The target was a bacterial CpXC domain-containing protein. Its site combined a strand available for backbone pairing with a largely hydrophobic surface formed by strands and a helix.

Target sequence: MQIDCLSCGKSNEFLLPLWVVTTFKFNEDDTLSILHVKPLESLEDKLTDHKSLREISCKECGSNEIDIVFNEYENQDDDEVSALEGL

Starting 66-residue minibinder: SIRLYVILIFPFELGGRTHTVQIELEADEFERFIAALEEDPEAAPRAFPTLYERLYDAIAEVKRRE

Folding the sequences together gives this model.
Amino acid sequence: MQIDCLSCGKSNEFLLPLWVVTTFKFNEDDTLSILHVKPLESLEDKLTDHKSLREISCKECGSNEIDIVFNEYENQDDDEVSALEGL
Amino acid sequence: SIRLYVILIFPFELGGRTHTVQIELEADEFERFIAALEEDPEAAPRAFPTLYERLYDAIAEVKRRE
């Protein structure tokens, strides 16, 4: 998978928001215990869902104008993959 | 090569209101964190001390404003 920021041109670091279900405990000594964390949507599922990939933003500039190209390594004989196919 | 980060959005209740804090992690660190919590949640603070400190500081800031 290749990702480019169309706003600043960077292609190396990107952010994906995940909402989590959490259980906290505040201990008597003012420390915090995190007892359970579960994302509402698995990271793997979110990365394979075309609409969820549009939530990705550039870490450098914060833009969500992102171009995503998927590379199919299993089909290496002819791997012309257009950016339109990655949307 | 691409580095993917996740923004974890943690909701919690304080003073009768819902608040959120956000923590940014590399995706592979997030998966290690979830695995550690599933195995032994009592040991996770020693394994991820910076993450716990960031969460505590963010929540403490919310508590100060209440």
């Amino acid at each position: 998978m290749q990702i480019d920021c169309l706003s600043c041109g960077k292609s190396n670091e990107f952010l994906l928001p995940l909402w989590v279900v959490t259980t906290f405990k505040f201990n008597e000594d003012d420390t915090l215990s995190i007892l359970h964390v579960k994302p509402l949507e698995s990271l793997e599922d979110k990365l394979t869902d075309h609409k969820s990939l549009r939530e990705i933003s550039c870490k450098e500039c914060g833009s969500n104008e992102i171009d995503i190209v998927f590379n199919e390594y299993e089909n290496q004989d002819d791997d012309e993959v257009s950016a339109l196919e990655g949307l | 090569s691409i580095r993917l980060y996740v923004i974890l959005i943690f909701p919690f209740e304080l003073g009768g209101r819902t608040h959120t804090v956000q923590i940014e992690l590399e995706a592979d660190e997030f998966e290690r964190f979830i695995a550690a919590l599933e195995e032994d949640p009592e040991a996770a603070p020693r394994a991820f001390p910076t993450l716990y400190e960031r969460l505590y500081d963010a929540i403490a800031e919310v508590k100060r404003r209440e």

Every structure and outcome here was computed, and no binding was measured. At the start, the binder's first strand paired with target Asn12 through Val20, while its first and third helices lay against the hydrophobic surface. Each variant introduced swaps into the incumbent, the best binder so far. Swapped positions always belong to the binder, and their contact partners to the target.

Leu4Lys + Ile59Tyr replaced a first-strand leucine touching target Phe14 and Leu47, and a third-helix isoleucine touching Phe24, Phe26 and Leu32. The pair was predicted to destabilize the complex and was dropped. No reliable binding arrangement emerged; a charge among hydrophobic residues or a crowded tyrosine could have been responsible.

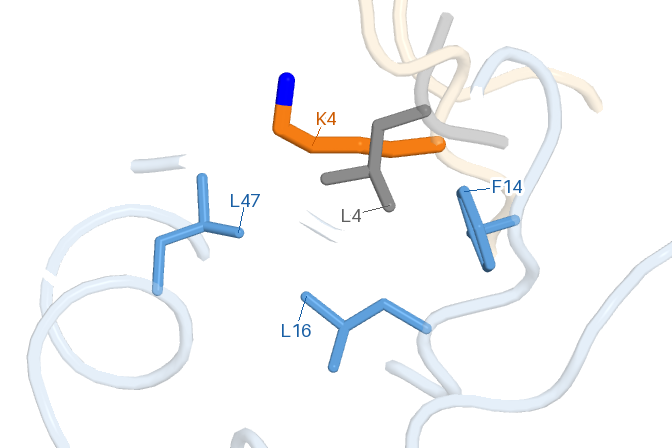
Leu4Lys is shown with the old side chain gray, the new one orange, and target Phe14, Leu16 and Leu47 blue. These views use one predicted model apiece and draw its polar contacts as dashes; a bond that most other predictions lack is treated as absent in the text.

Leu4Glu + Tyr52Asn changed the same leucine and a third-helix tyrosine resting on target Ile34. Destabilization was predicted, and the incumbent stayed. The binder's placement was again uncertain, perhaps because both swaps offered polar groups to nonpolar partners.

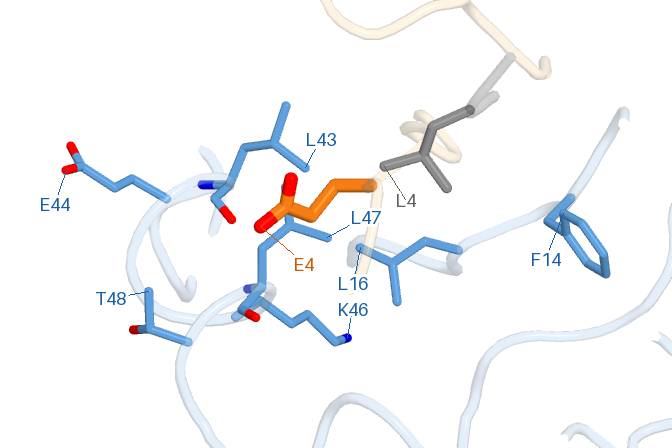
Leu4Glu is overlaid on the earlier design's pose, with target Phe14, Leu16, Leu43, Glu44, Lys46, Leu47 and Thr48.

Arg3Asp + Tyr52Leu altered that tyrosine and an arginine whose backbone paired with target Asn12 and Phe14. Predicted stability was essentially unchanged, so the incumbent remained. Asp3 kept the pairing despite the nearby negative charge of target Glu13, and Leu52 still met Ile34, suggesting that this contact needed no aromatic ring.

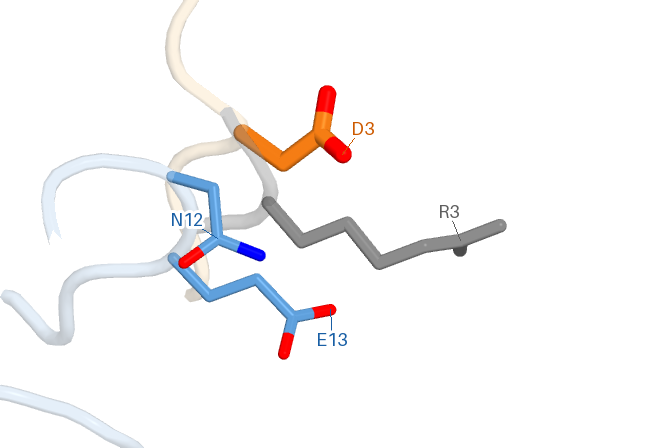
Arg3Asp appears beside target Asn12 and Glu13.

Ile7Val + Pro45Arg shortened a strand residue that touched target Leu15 and paired with Leu16 and Leu18, and replaced a second-helix proline lacking steady contact. This variant was predicted to stabilize the complex and became the incumbent. Val7 preserved the old contacts, Arg45 grazed target Thr31 and Leu32, and binder Pro11 reached Trp19. Removing proline may have helped the helix, but neither swap was tested alone.

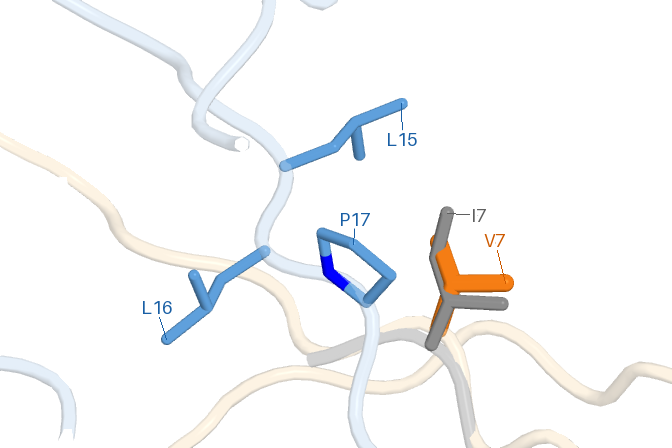
Ile7Val is drawn with target Leu15, Leu16 and Pro17.

Ile2Ala + Ile9Asn + Tyr56Arg changed a loop contact with target Gln2 and Ile3, a paired strand residue against Trp19, and a third-helix contact with Phe26, Asp30 and Leu32. The prediction was a more stable complex, and all three swaps were carried forward. Ala2 touched target Ile3 and Phe14, while Arg56 lay against Leu32 and Ile34, presumably using its hydrocarbon stem. Asn9 kept its position's contacts and added a possibly helpful hydrogen bond to the Leu18 backbone.

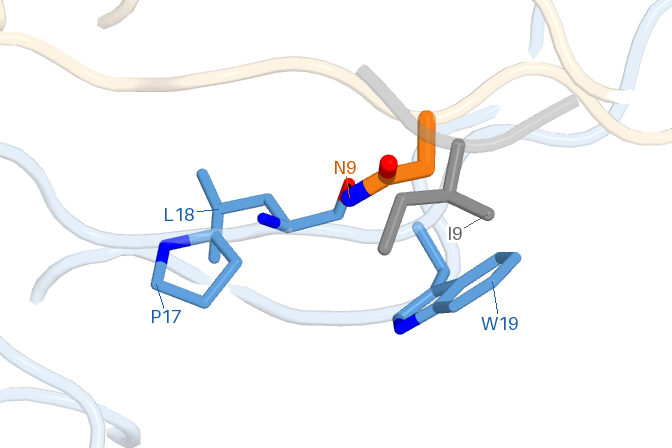
Ile9Asn appears with target Pro17, Leu18 and Trp19.

Phe30Tyr + Ala35Arg + Ala60Leu modified a first-helix ring touching target Leu18, Pro39 and Leu43, and two helical alanines with little or no contact. They left predicted stability about level and were not kept. Tyr30 hydrogen-bonded to the target Glu41 backbone but lost Pro39, Leu60 reached Phe26 and Leu32, and Arg35 found no steady partner. Added contacts did not guarantee a gain.

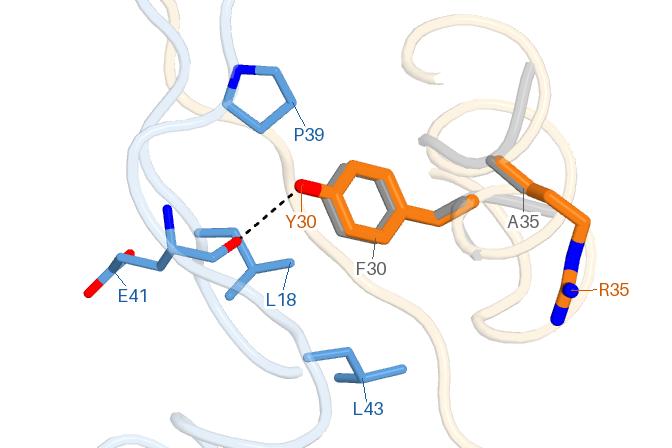
Phe30Tyr + Ala35Arg is shown with target Leu18, Pro39, Glu41 and Leu43.

Glu24Arg + Leu55Arg replaced a second-strand glutamate that touched target Leu15 and formed a salt bridge with Lys59, and a third-helix leucine against Ile34. Severe destabilization was predicted, and the incumbent stood. No dependable pose emerged. Arg24 may have repelled target Lys59, while Arg55 probably brought charge into a hydrophobic contact.

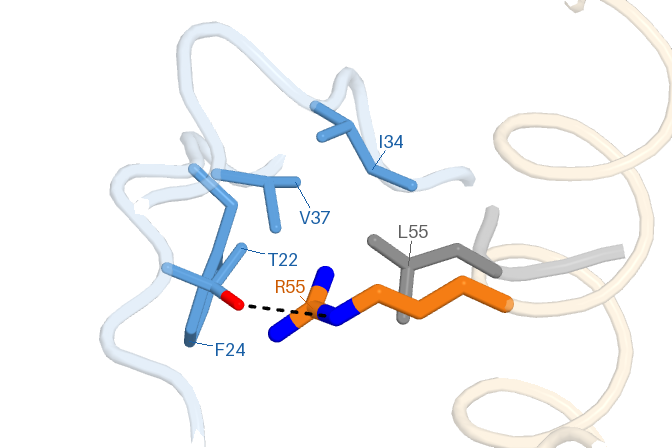
Leu55Arg is drawn with target Thr22, Phe24, Ile34 and Val37.

Val7Met + Asn9Val + Leu14Arg changed first-strand residues that met target Leu15, Trp19 and, faintly, Phe26, respectively. The variant was predicted to destabilize the complex greatly and was discarded. Strand pairing survived, but Val9 lacked asparagine's extra hydrogen bond and Arg14 had no steady partner. These modest changes did not readily explain so large an effect.

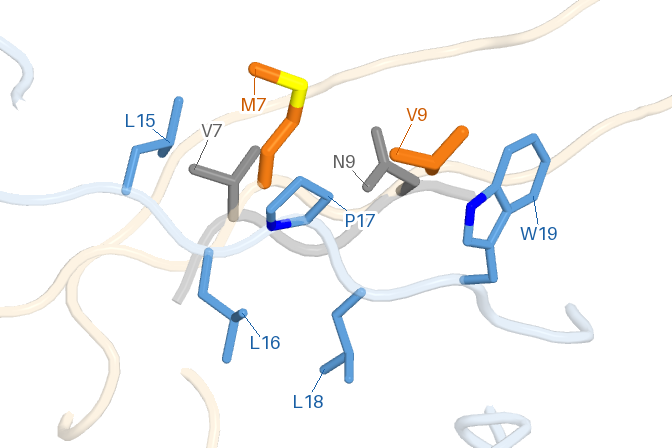
Val7Met + Asn9Val appears alongside target Leu15 through Trp19.

Phe10Met + Glu31Met + Ile34Val altered a strand contact with target Val20 and Thr22, and first-helix contacts with Leu43 and Pro39. Predicted to destabilize the complex, these swaps were set aside. Met31 retained target Leu43, but Met10 lost Thr22, and Val34 left Pro39 and only brushed Val37. Looser packing was a plausible cause.

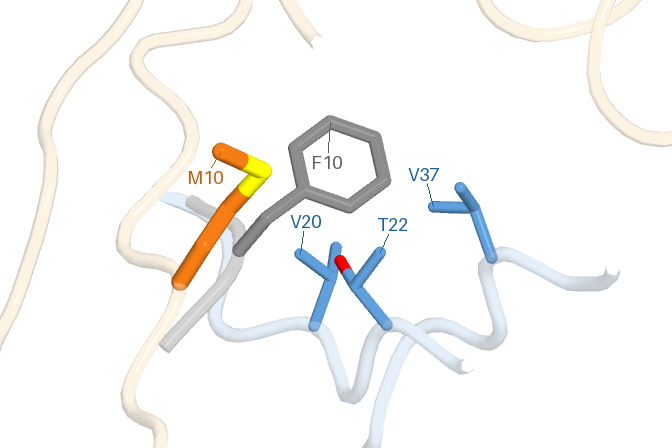
Phe10Met is shown with target Val20, Thr22 and Val37.

Glu24Asn + Glu31Asp shortened two glutamates, the first contacting target Leu15 and Lys59, the second Leu43. The complex was predicted to be destabilized, so neither swap stayed. Asn24 lost both packing and salt bridge, and Asp31 scarcely reached Leu43, suggesting that length might matter alongside charge.

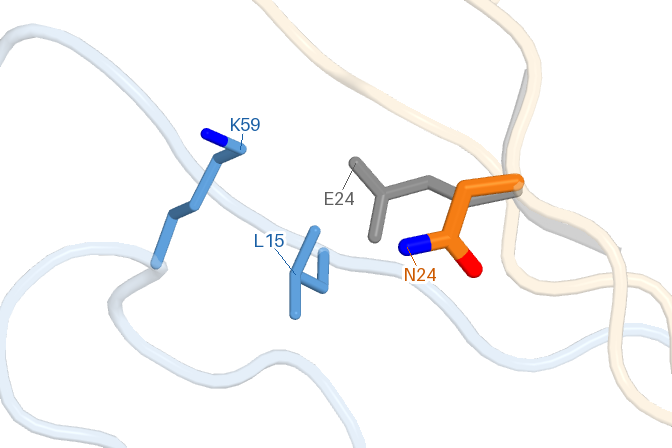
Glu24Asn appears with target Leu15 and Lys59.

Leu51Ile + Lys63Val changed two third-helix residues, of which only the lysine steadily touched the target, at Phe26. Predicted stability hardly moved, and the incumbent was retained. Ile51 stayed out of contact and Val63 still met Phe26, so that contact apparently needed no charge.

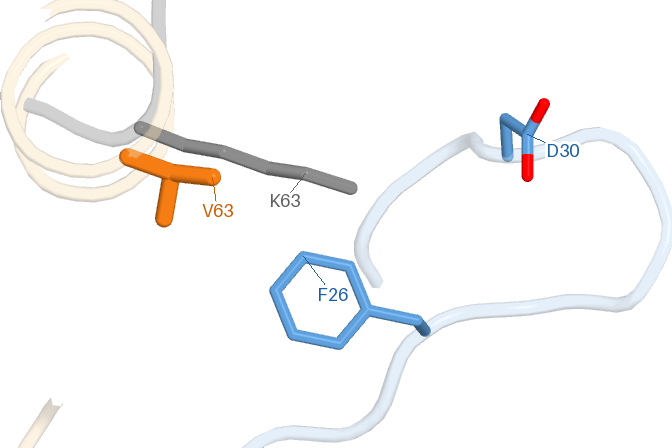
Lys63Val is drawn with target Phe26 and Asp30.

Leu4Lys + Ile34Leu + Lys63Ile replaced the leucine among target Met1, Phe14 and Leu47, along with the residues touching Pro39 and Phe26. A large predicted destabilization ruled the variant out. Lys4 met target Leu16 and Leu47 but lost Met1 and Phe14, Leu34 added Val37, and Ile63 lost Phe26. Every variant with a charge at binder position 4 had fared worse, suggesting a hydrophobic preference, although other swaps always came along.

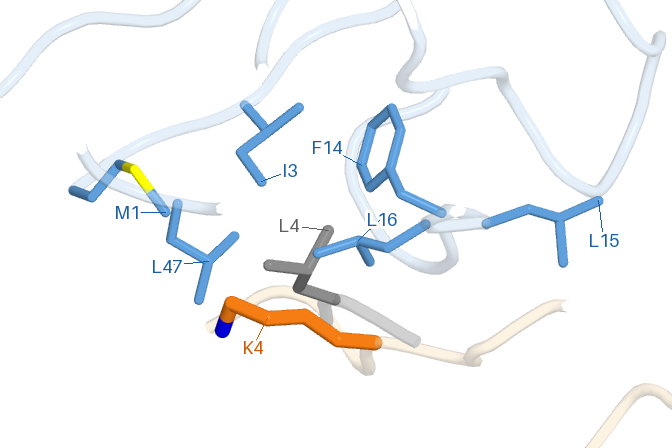
Leu4Lys is shown with target Met1, Ile3, Phe14, Leu15, Leu16 and Leu47.

Arg3Thr + Phe10Val removed an arginine salt-bridged to target Glu13 and the ring against Val20 and Thr22. Together they were predicted to stabilize the complex, giving a new incumbent. Thr3 kept the backbone pairing without the salt bridge, Val10 touched only Thr22, and binder Leu14 settled against Phe26. Threonine and valine branch near the backbone and favor strands, which may have outweighed the lost contacts.

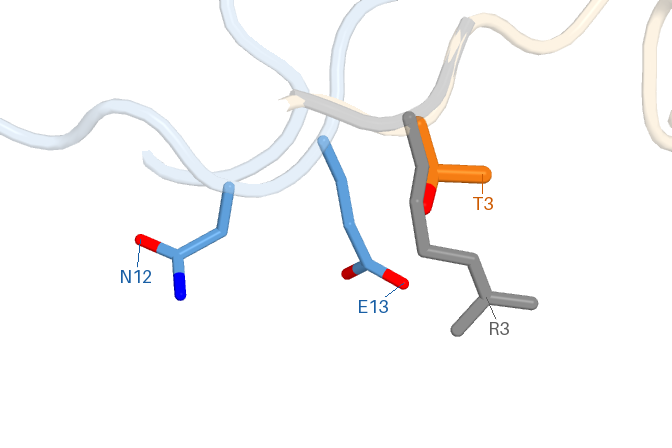
Arg3Thr appears beside target Asn12 and Glu13.

Arg45Trp + Arg56Lys + Lys63Leu changed an arginine by then hydrogen-bonded to the target Ile34 backbone, another lying against Leu32 and Ile34, and the lysine on Phe26. The combination was predicted to destabilize the complex sharply and was dropped. Trp45 gained contacts with target Leu35 and Val37, Leu63 held Phe26, and Lys56 lost Ile34. The contacts offered no clear explanation, though shedding positive charge may have been costly against this acidic target.

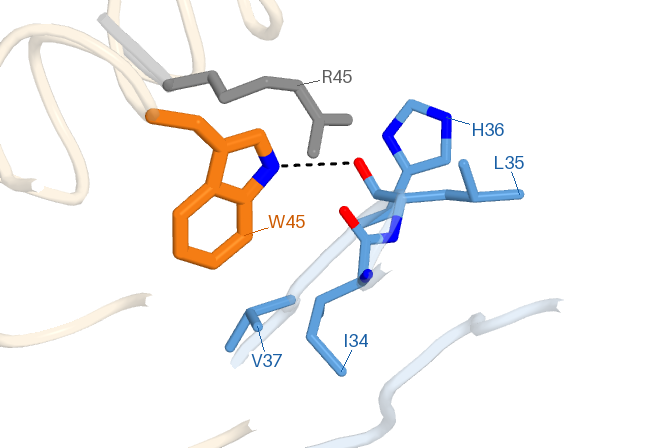
Arg45Trp is drawn with target Ile34, Leu35, His36 and Val37.

Leu8Asp + Pro11Met replaced a strand leucine against target Leu18 and Val20, and the proline on Trp19. Strong destabilization was predicted, leaving the incumbent in place. Met11 added backbone hydrogen bonds with target Val20 and Thr22, but Asp8 lost Leu18. Burying a carboxylate probably cost more than the longer pairing returned.

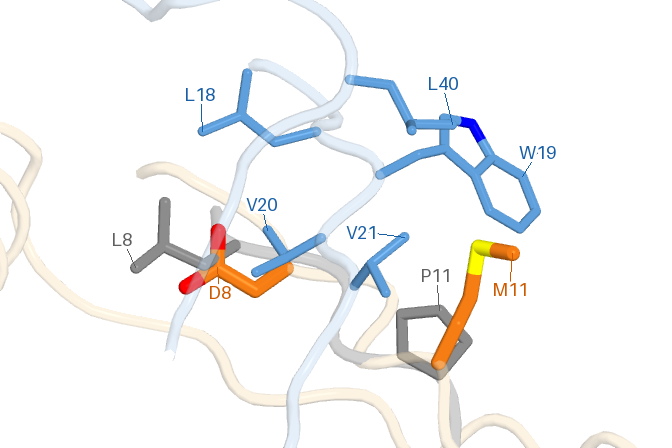
Leu8Asp + Pro11Met is shown with target Leu18, Trp19, Val20, Val21 and Leu40.

Ala2Pro + Leu37Met altered the loop alanine on target Ile3 and Phe14, and a first-helix leucine grazing Val37 and Pro39. This variant was predicted to destabilize the complex and was not adopted. Pro2 kept both partners, while Met37 shifted to target His36. Binder Leu8, Arg45 and Tyr52 lost contacts, hinting at a less favorable fit elsewhere.

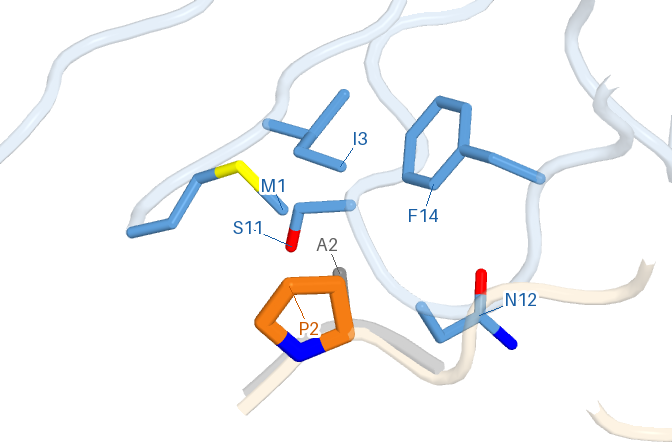
Ala2Pro appears with target Met1, Ile3, Ser11, Asn12 and Phe14.

Ala2Val + Tyr52Lys + Leu55Glu changed the same alanine and two third-helix residues covering target Ile34, the tyrosine also reaching Val37. The complex was predicted to be much less stable, and the incumbent held. Val2 kept its partners and Glu55 hydrogen-bonded to the target Ile34 backbone, but Lys52 lost steady contact. Charged groups likely suited this hydrophobic patch poorly.

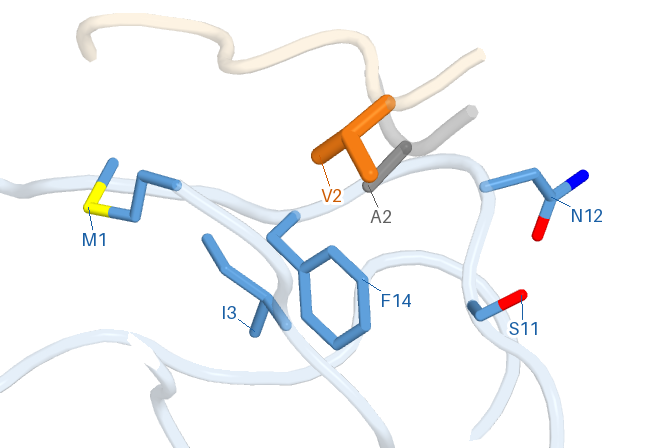
Ala2Val is drawn with target Met1, Ile3, Ser11, Asn12 and Phe14.

The best design overall carried Ile2Ala + Arg3Thr + Ile7Val + Ile9Asn + Phe10Val + Pro45Arg + Tyr56Arg. Its complex was predicted to be far more stable than the starting one, with a confidently modelled interface.

Final sequence: SATLYVVLNVPFELGGRTHTVQIELEADEFERFIAALEEDPEAARRAFPTLYERLRDAIAEVKRRE

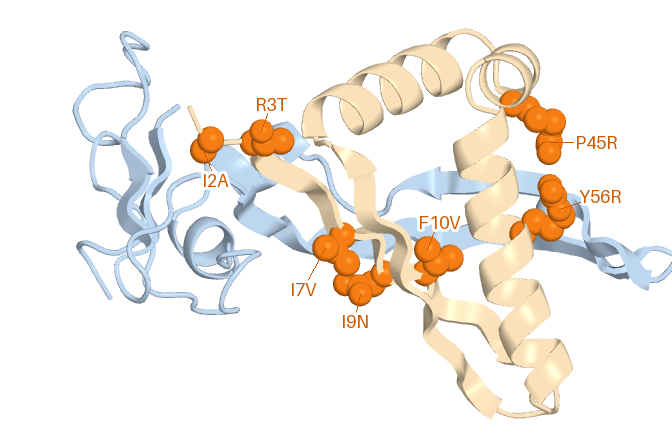
The final complex is shown with the target pale blue, the binder pale orange, and side chains differing from the start as orange spheres.

Against this target, the predictions favored a binder strand pairing through positions 3, 5, 7 and 9 with target Asn12 through Val20. Compact, branched side chains suited binder positions 3, 7 and 10, with alanine at 2 and asparagine at 9. Hydrophobic packing accompanied the pairing: binder Leu4 on target Phe14 and Leu47, Leu8 on Leu18 and Val20, Phe30 and Ile34 on Pro39, and Tyr52 and Leu55 on Ile34. The favored binder also kept glutamate at 24 opposite target Lys59, another at 31 long enough to reach Leu43, and arginines at 45 and 56.

Because swaps always came in groups, each preference remained an inference. On balance, the predictions argued against charge at binder positions 4, 8, 52 and 55, and against giving up the Glu24 salt bridge or trading hydrophobic packing for extra hydrogen bonds.